# Designing an antibody against a bacterial diguanylate cyclase

Target, diguanylate cyclase from Gammaproteobacteria (possibly one domain of it): MLDIDHFKKINDTYGHLEGDRVLKKLGQLLISQSEKTDLVSRFVGEEFLIFRPNTNRDDMLLFCKKLHVLMADIVIGTISLKGSIGVSFFSERMTFDDVFTQADSALYNAKELGRNRTEIYSNN

Starting antibody, heavy and light variable domains: VH: EVQLLESGGGLVQPGGSLRLSCAASGFTFSSYRMSWVRQAPGKGLEWVSTIGQSGDKKYDAESVKGRFTISRDNSKNTLYLQMNSLRAEDTAVYYCAKFKAVPISTGVQFILDPWGQGTLVTVSS VL: QSALTQPRSVSGSPGQSVTISCTGTRSNSISNLAVSWYQQHPGKAPKVIIYDDSKRPSGVPDRFSGSKSGNTASLTISGLQAEDEADYYCSAFDDGKFLFGGGTKVTVL

Predicted structure:
Amino acid sequence: MLDIDHFKKINDTYGHLEGDRVLKKLGQLLISQSEKTDLVSRFVGEEFLIFRPNTNRDDMLLFCKKLHVLMADIVIGTISLKGSIGVSFFSERMTFDDVFTQADSALYNAKELGRNRTEIYSNN
Amino acid sequence: EVQLLESGGGLVQPGGSLRLSCAASGFTFSSYRMSWVRQAPGKGLEWVSTIGQSGDKKYDAESVKGRFTISRDNSKNTLYLQMNSLRAEDTAVYYCAKFKAVPISTGVQFILDPWGQGTLVTVSS
Amino acid sequence: QSALTQPRSVSGSPGQSVTISCTGTRSNSISNLAVSWYQQHPGKAPKVIIYDDSKRPSGVPDRFSGSKSGNTASLTISGLQAEDEADYYCSAFDDGKFLFGGGTKVTVL
């Protein structure tokens, strides 16, 4: 789960056409960094989903770090694009709804902890 | 088992106010987006409002914008709909419904599953 | 004035097939949206029977099928049974909003 930090401010400052251009660029970036078995989706406003079935914890965290670096190359006026990322991993007997919901909760926590970061869902 | 139970419906005069509640159980309420959907007698389904997990993101149908306010209290597992400036056309059964994420070929789709039993709001005259 | 356009009613005899159309409006195109279908029996809450244009949730009989071409989605009920008599609504989700069709009453003769 990825959400663009301060996207409302981008729209308010640079207009909705520039906001739409940013969303397209981010979508293209996520697809370019995806594997054939990945699912990349935009689903609510400035929120994106990446489902990667062929990965492990360490590789996924490296991927998230790479995404933060590559997003900073997307420039809006004088501002580099930033995003918050929430991560959850499938475990036995989890539904898609369960894992999606956990990643969404981790995304909210990333925003609360200062944005421009990755958080992994924790049961504790 | 996931359960949603609406309450607070009744008879109210035009211009009046009413607050609906939806009691949730059998799932982690604070983790899910929720919607209100209404159905006028003998008519079809009409989406009313959507609220995000924390309550920060809200979406309203144009027909109710400025008059209805969706809210939630995650500590009580309860969804609310405050209805103000009620009109005759607001007469309907009001359902609360839980978002469910399903994987699709192009990404993720949200569907509403399950729905509550509904509560009737009648705006007289 | 529903967000999506459906016929008011269709009918068929047991064992026959019926098809319900769902067409986007000028304001609410479904060409690029995943369409779902809800079944509502009288006095009951709706339940989802199709998502992603054509996929069935677990427990939904395979006599229910869906398709979409352009701005029009279709629900087909083959091998029509008495319990299929209900109202059927097409729906799509777009950026926090649910679009619904006006509903179609299926009558089993």

Every structure and every binding outcome below is a computational estimate; nothing here has been measured. Residues are numbered sequentially along each chain.

## 1. Heavy-chain F110Y

The first replacement is in CDR-H3, where heavy-chain F110 packs against target F43 and F100. Tyrosine keeps the aromatic ring and adds a hydroxyl group. The variant is expected to be a weaker binder than the starting antibody, which therefore stays as the reference. The model no longer settles on a dependable placement, so the new contacts cannot be read. One plausible reason is that the added polar group suits this greasy, aromatic surface poorly.

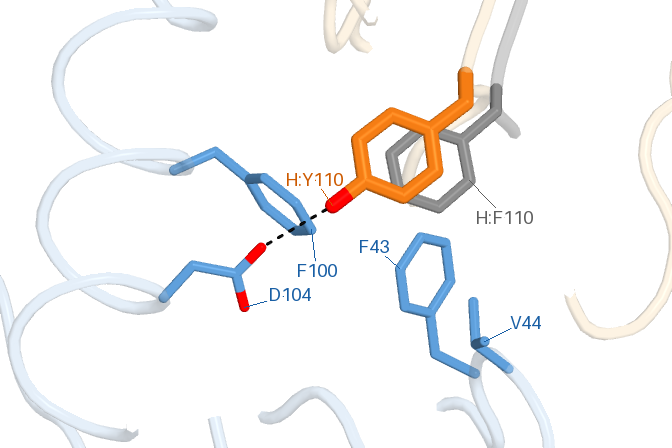
Heavy-chain F110Y, with the old side chain in gray, the new one in orange and target residues F43, V44, F100 and D104 in blue. Dashes in these pictures mark polar contacts in a single prediction; the discussion ignores those that don't recur across predictions.

## 2. Heavy-chain P103K

This round stays in CDR-H3, at heavy-chain P103, which rests on target F96. The replacement exchanges a compact, nonpolar residue for a long, positively charged one. It is predicted to be beneficial, and P103K is carried forward in the new reference. K103 still packs on F96, and elsewhere heavy-chain K57 gains a salt bridge with target E46. That added charge pairing may contribute to the gain, since the contact at position 103 itself looks much the same.

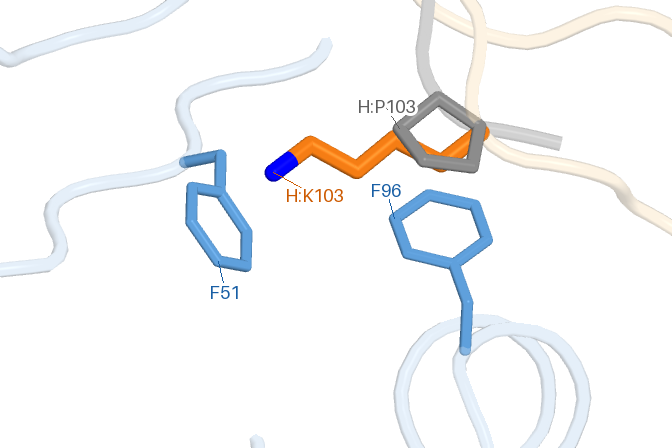
Heavy-chain P103K beside target F51 and F96.

## 3. Heavy-chain K98R/A101V/V102D

Three neighboring CDR-H3 residues change together. In the reference, heavy-chain K98 makes only marginal contact with target D97. A101 packs on F96 and F100, while its backbone hydrogen-bonds to D97. V102 just reaches F96. The triple variant is expected to be a much weaker binder, and the reference is unchanged. Its modelled placement is too uncertain to assign new contacts. V102D brings a negative charge into a loop that faces acidic D97, which may hurt, but this round cannot separate the three replacements.

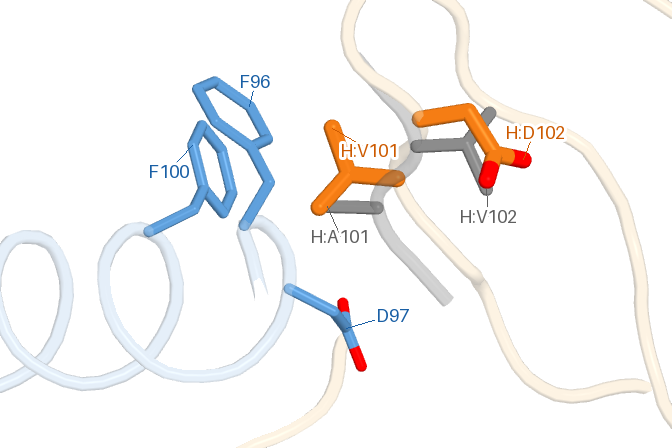
Heavy-chain A101V and V102D near target F96, D97 and F100.

## 4. Heavy-chain R33H

In CDR-H1, heavy-chain R33 forms salt bridges with two target acids, E47 and D104. Histidine is shorter and carries much less positive charge at neutral pH. The replacement is predicted to be deleterious, so R33 stays in the reference. H33 packs on target F43 instead, and light-chain F93 also gains contact with F43. Heavy-chain Q53 now packs on D104 and hydrogen-bonds to its backbone, having given up its earlier hydrogen bond to that residue. These new contacts probably do not repay the loss of both salt bridges.

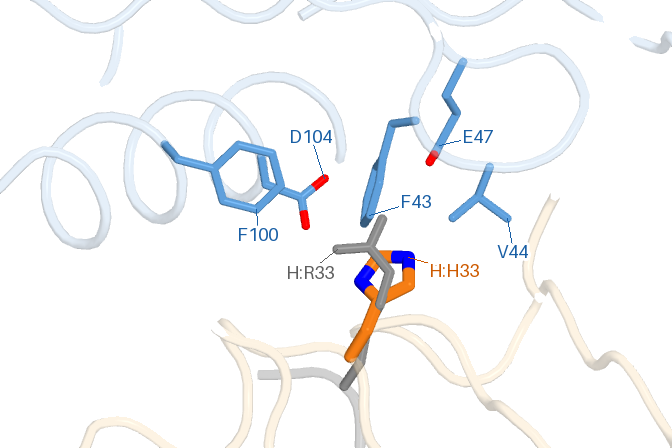
Heavy-chain R33H with target F43, V44, E47, F100 and D104.

## 5. Heavy-chain Y32N/K98H with light-chain F93I

This round spans three loops. Heavy-chain Y32 in CDR-H1 packs on target T101, K98 in CDR-H3 lightly touches D97, and light-chain F93 in CDR-L3 packs on V44. The combination is expected to be a far weaker binder, and none of it is kept. No trustworthy arrangement at the site emerges from the model. Two aromatic side chains are lost and a lysine's full charge is weakened beside an acid. Any of these could contribute, and the blame cannot be divided.

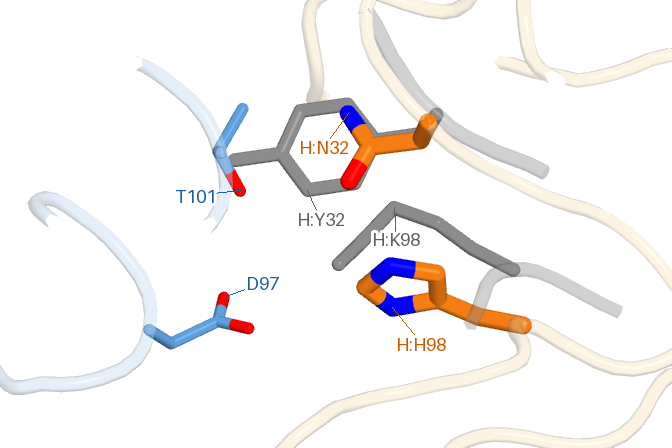
Heavy-chain Y32N and K98H near target D97 and T101.

## 6. Heavy-chain Y32H/V108A

Heavy-chain Y32 returns, this time becoming histidine, while V108 in CDR-H3 is trimmed to alanine. Y32 packs on target T101; V108 packs on F43, L49, F96 and F100. Together the two replacements are predicted to be beneficial, and both enter the reference. H32 keeps the contact with T101, whereas A108 retains only F96. Elsewhere, heavy-chain R33 now packs on F43, and Q53 packs on D104 and hydrogen-bonds to its backbone. Those shifts may offset the contact lost at 108, although the contributions of the two replacements remain unresolved.

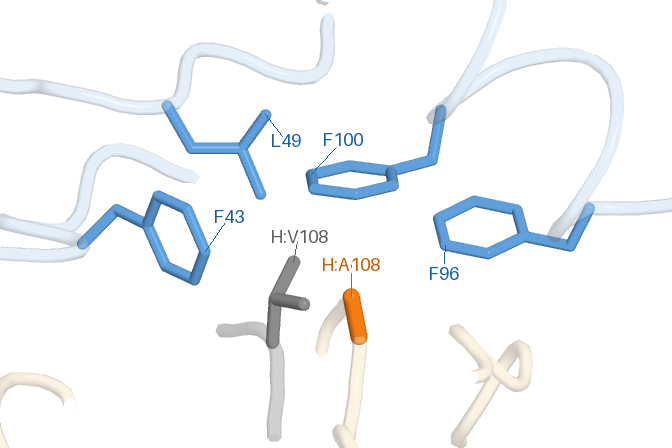
Heavy-chain V108A with target F43, L49, F96 and F100.

## 7. Heavy-chain Q53D/S54W with light-chain D95F

Heavy-chain Q53, in CDR-H2, packs on target D104 and S105 and hydrogen-bonds to both, as well as to the backbone of D104. Its neighbor S54 packs on Y108. Light-chain D95, in CDR-L3, hydrogen-bonds to the backbone of G45. Replacing all three is expected to give a weaker binder, so the reference stands.

W54 packs on Y108 and K111, and light-chain F95 on R42 and G45. Heavy-chain H32 gains a hydrogen bond to D97 and A108 packs on F43, but heavy-chain R33 and light-chain F93 both lose F43. D53 sits close to D104, and repulsion between these two acids is a likely cost, though not one this round isolates.

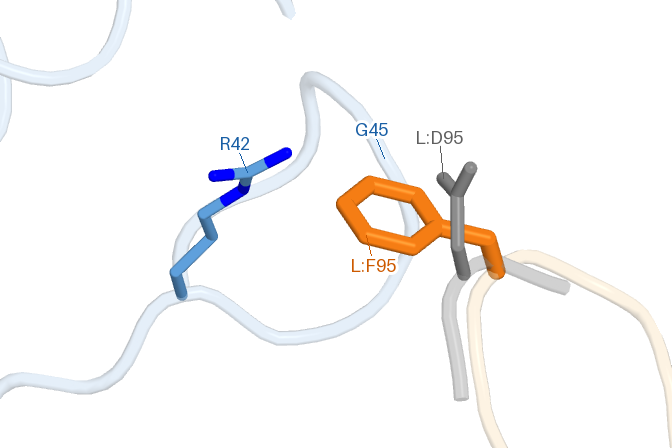
Light-chain D95F near target R42 and G45, with the old binder laid onto the new pose.

## 8. Heavy-chain S31N

Heavy-chain S31 lies in CDR-H1, at the edge of target T101 and S105, with only slight contact to each. Asparagine is a somewhat larger polar residue. Alone, this replacement is predicted to be neutral, and it is not carried forward. N31 also grazes Y121. Nearby, heavy-chain Q53 exchanges its hydrogen bond to the backbone of D104 for ones to the backbones of T101 and S105. One polar residue stands in for another with little new contact, which is consistent with the small effect.

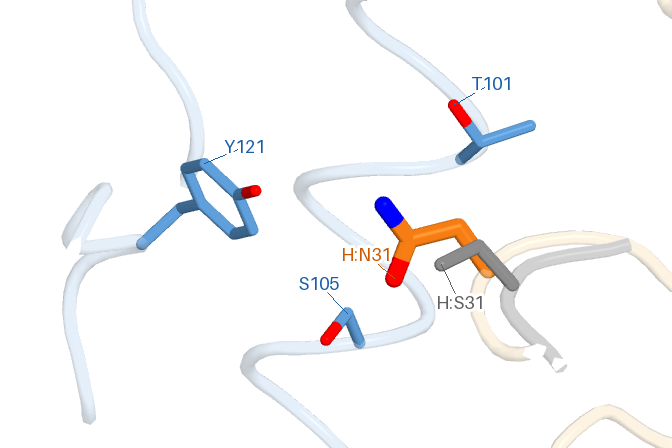
Heavy-chain S31N near target T101, S105 and Y121.

## 9. Heavy-chain D56N/A101E

Heavy-chain D56, in CDR-H2, lightly touches target Y108 and K111. A101 packs on F96 and F100, with its backbone hydrogen-bonded to D97. The pair of replacements is expected to be a much weaker binder, and the reference is retained. The model gives no reliable docked position from which to read new contacts. A glutamate at 101 would put a charged group among aromatic side chains and near an acid, while D56N removes a negative charge near K111. Either could matter; the round does not say which dominates.

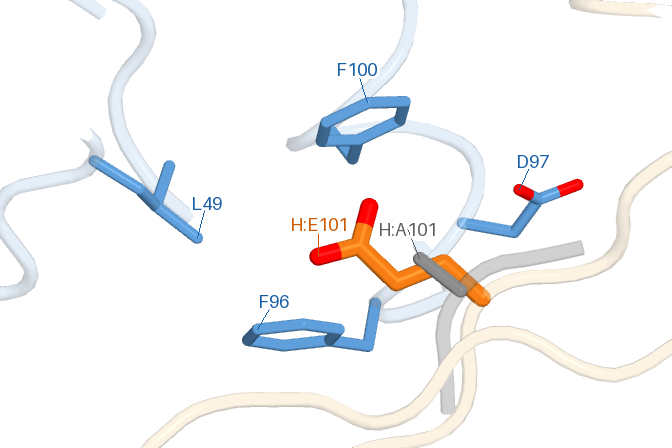
Heavy-chain A101E with target L49, F96, D97 and F100, the variant laid onto the earlier design's pose.

## 10. Heavy-chain S31N/F99N/F110L

S31N returns alongside two CDR-H3 replacements. Heavy-chain S31 makes marginal contact with target T101 and S105, F99 packs on F43, and F110 packs on F43, L49 and F100. The trio is predicted to be beneficial, and all three changes join the reference.

N31 again brushes T101, S105 and Y121, N99 lightly touches D97, and L110 keeps only F43. Heavy-chain A108 gains F100, while R33 loses its packing on F43. S31N alone was neutral in the preceding reference, so the gain may owe more to the other changes or to the combination. The contacts do not settle the matter.

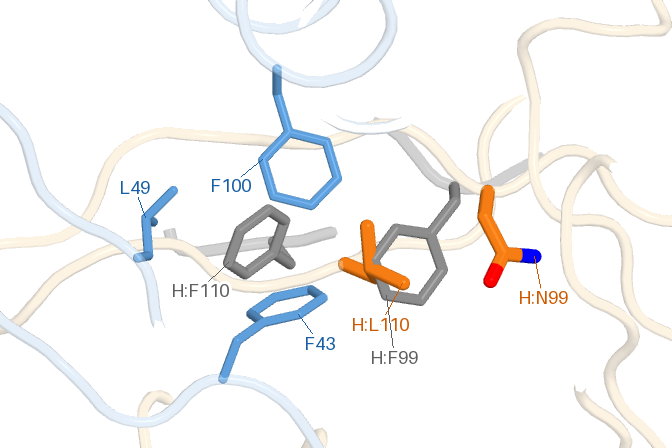
Heavy-chain F110L and F99N near target F43, L49 and F100.

## 11. Heavy-chain A101P with light-chain G96S

Heavy-chain A101 still packs on target F96 and F100 and hydrogen-bonds to D97 through its backbone. Light-chain G96, in CDR-L3, barely meets V44. Replacing both is expected to yield a weaker binder, leaving the reference as it was.

P101 packs on D97 and F100, but F96 and the backbone hydrogen bond are gone; S96 still only skims V44. Heavy-chain N31 gains packing on T101, and Q53 a hydrogen bond to D104. Against that, H32 leaves T101, Q53 no longer packs on D104, and K100 no longer packs on D97. The missing backbone hydrogen bond is a plausible part of the cost, but the paired light-chain change prevents a firm assignment.

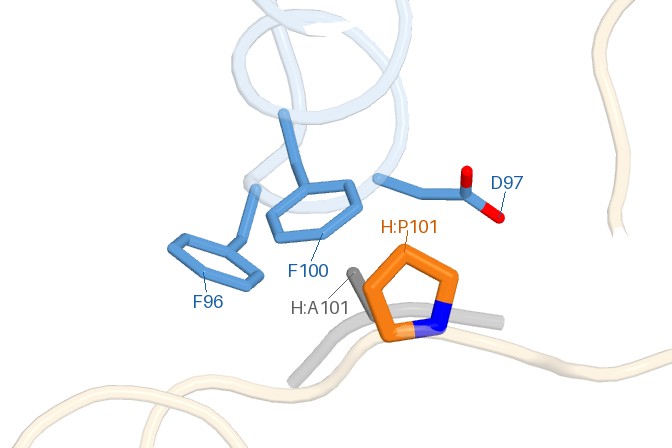
Heavy-chain A101P near target F96, D97 and F100.

## 12. Heavy-chain G55E

Heavy-chain G55 sits in CDR-H2 without a lasting contact to the target. Glutamate introduces a long, negatively charged side chain. The replacement is predicted to be beneficial, and G55E becomes part of the reference. E55 makes no stable target contact either; the one reported gain is heavy-chain L110 packing on target F100. Direct contacts at position 55 therefore do not explain the improvement, and its cause stays open.

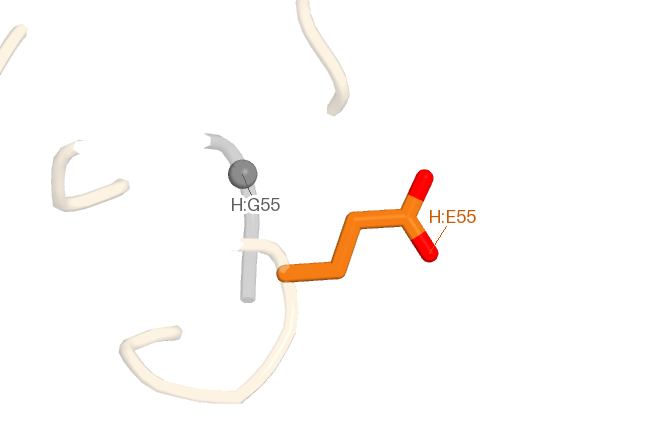
Heavy-chain G55E, where no target residue is close enough to be drawn.

## 13. Heavy-chain R33E

This round revisits heavy-chain R33, which bridges target E47 and D104. Glutamate reverses its charge. The variant is expected to be a far weaker binder, and R33 remains. E33 now lies near D104, acid against acid. Heavy-chain N31 loses its hydrogen bond to S105, and K57 loses its salt bridges with D3 and E46, while A108 gains packing on F43. Replacing attraction with repulsion is the likely reason, in keeping with the smaller predicted loss for histidine here.

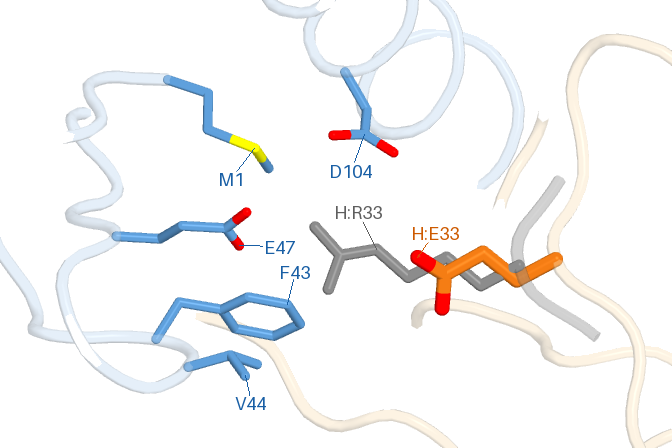
Heavy-chain R33E with target M1, F43, V44, E47 and D104.

## 14. Heavy-chain A108N

Heavy-chain A108 packs on target F96 and F100 in CDR-H3. Asparagine is larger and carries a polar amide. The replacement is predicted to be strongly deleterious, so alanine stays. N108 packs on F43, L49 and F96 but gives up F100, and heavy-chain N31 loses its hydrogen bond to Y121. More neighbors do not mean a better fit: a polar group among these hydrophobic side chains is probably costly.

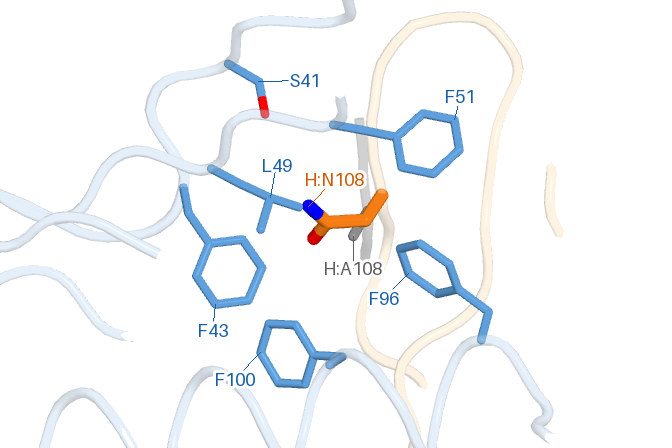
Heavy-chain A108N with target S41, F43, L49, F51, F96 and F100.

## 15. Light-chain G96R

Light-chain G96, seen earlier as part of a pair, now changes alone. The glycine only just touches target V44, and arginine adds length and positive charge. The variant is expected to be a weaker binder, and G96 is kept. R96 does form a salt bridge with E46, yet light-chain F93 loses its packing on F43. That lost aromatic contact may outweigh the new charge pair, though the contacts alone do not prove it.

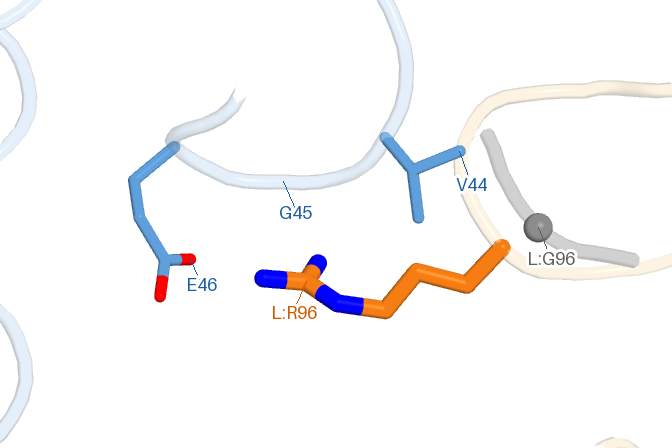
Light-chain G96R near target V44, G45 and E46.

## 16. Heavy-chain G107S

Heavy-chain G107, in CDR-H3, lies at the margin of target L39, S41, F51 and F96. Serine adds a small hydroxyl-bearing side chain. The replacement is predicted to be neutral, and glycine remains in the reference. S107 hydrogen-bonds to S41, but this extra polar contact brings no expected advantage. Its benefit may be offset by the cost of placing a polar group near hydrophobic residues.

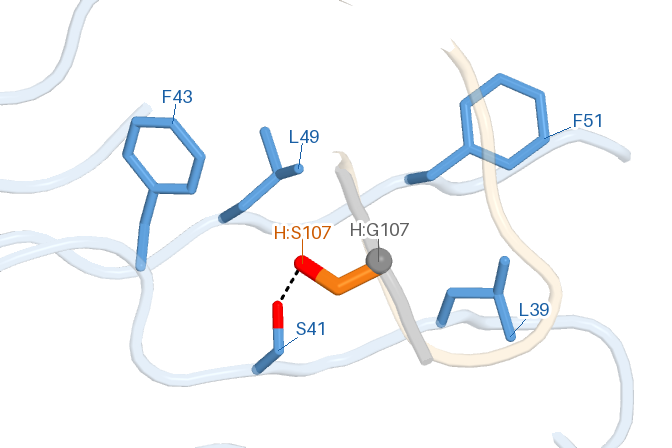
Heavy-chain G107S near target L39, S41, F43, L49 and F51.

## 17. Heavy-chain L110D

Heavy-chain L110 packs on target F43 and F100. Aspartate replaces this nonpolar side chain with a shorter, charged one. The change is predicted to be deleterious, and leucine is retained. D110 has only faint contact with F43. Heavy-chain R33 packs on F100, K103 on F51 and A108 on F43, but N31 loses its hydrogen bond to Y121 and R33 its salt bridge with E47. A charged group facing two phenylalanines is the likely problem.

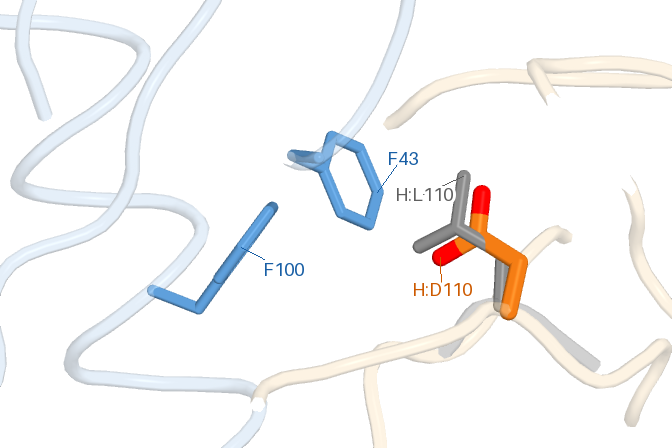
Heavy-chain L110D near target F43 and F100.

## The resulting design

The overall best is the reference reached with G55E. It carries heavy-chain S31N, Y32H, G55E, F99N, P103K, V108A and F110L, with the light chain unchanged, and is expected to be a much stronger binder than the starting antibody.

Final antibody, heavy and light variable domains: VH: EVQLLESGGGLVQPGGSLRLSCAASGFTFSNHRMSWVRQAPGKGLEWVSTIGQSEDKKYDAESVKGRFTISRDNSKNTLYLQMNSLRAEDTAVYYCAKNKAVKISTGAQLILDPWGQGTLVTVSS VL: QSALTQPRSVSGSPGQSVTISCTGTRSNSISNLAVSWYQQHPGKAPKVIIYDDSKRPSGVPDRFSGSKSGNTASLTISGLQAEDEADYYCSAFDDGKFLFGGGTKVTVL

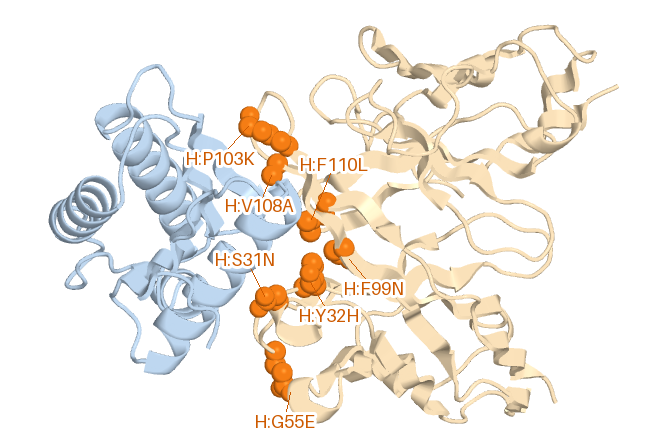
The whole final complex, with the target in pale blue, the binder in pale orange and the side chains that differ from the start as orange spheres.

## What this target wants from a binder

The predictions favor positive charge opposite the target's acids. Heavy-chain R33 is the clearest case: it pairs with E47 and D104, histidine is expected to be worse, and glutamate much worse. In the final model, heavy-chain K57 pairs with D3 and E46, and K98 with D97. K57 was never varied, and K98 changed only in failed combinations, so keeping both is prudent rather than proven. A new salt bridge is no guarantee, as light-chain G96R shows.

The patch formed by F43, L49, F96 and F100 favors nonpolar side chains from CDR-H3. At heavy-chain 110, leucine belongs to an improved combination, while tyrosine and aspartate are each predicted to be worse. At 108, alanine is favored strongly over asparagine. At 101, alanine packs on F96 and F100 while its backbone holds D97; every variant containing a replacement there fared worse, always with other changes present. Position 103 tolerates lysine, which is expected to improve on proline.

Around T101, S105 and Y121, modest polar residues suit CDR-H1: N31 is neutral by itself, and H32 arrived in a favorable pair. Heavy-chain Q53 and light-chain F93 and D95 make useful-looking contacts, but their replacements were tested only in combinations. G55E is favored for reasons the contacts do not reveal.

For the next design, the predictions favor keeping R33, A108 and L110, avoiding acids beside D97 or D104, and keeping polar or charged groups out of the phenylalanine-rich patch.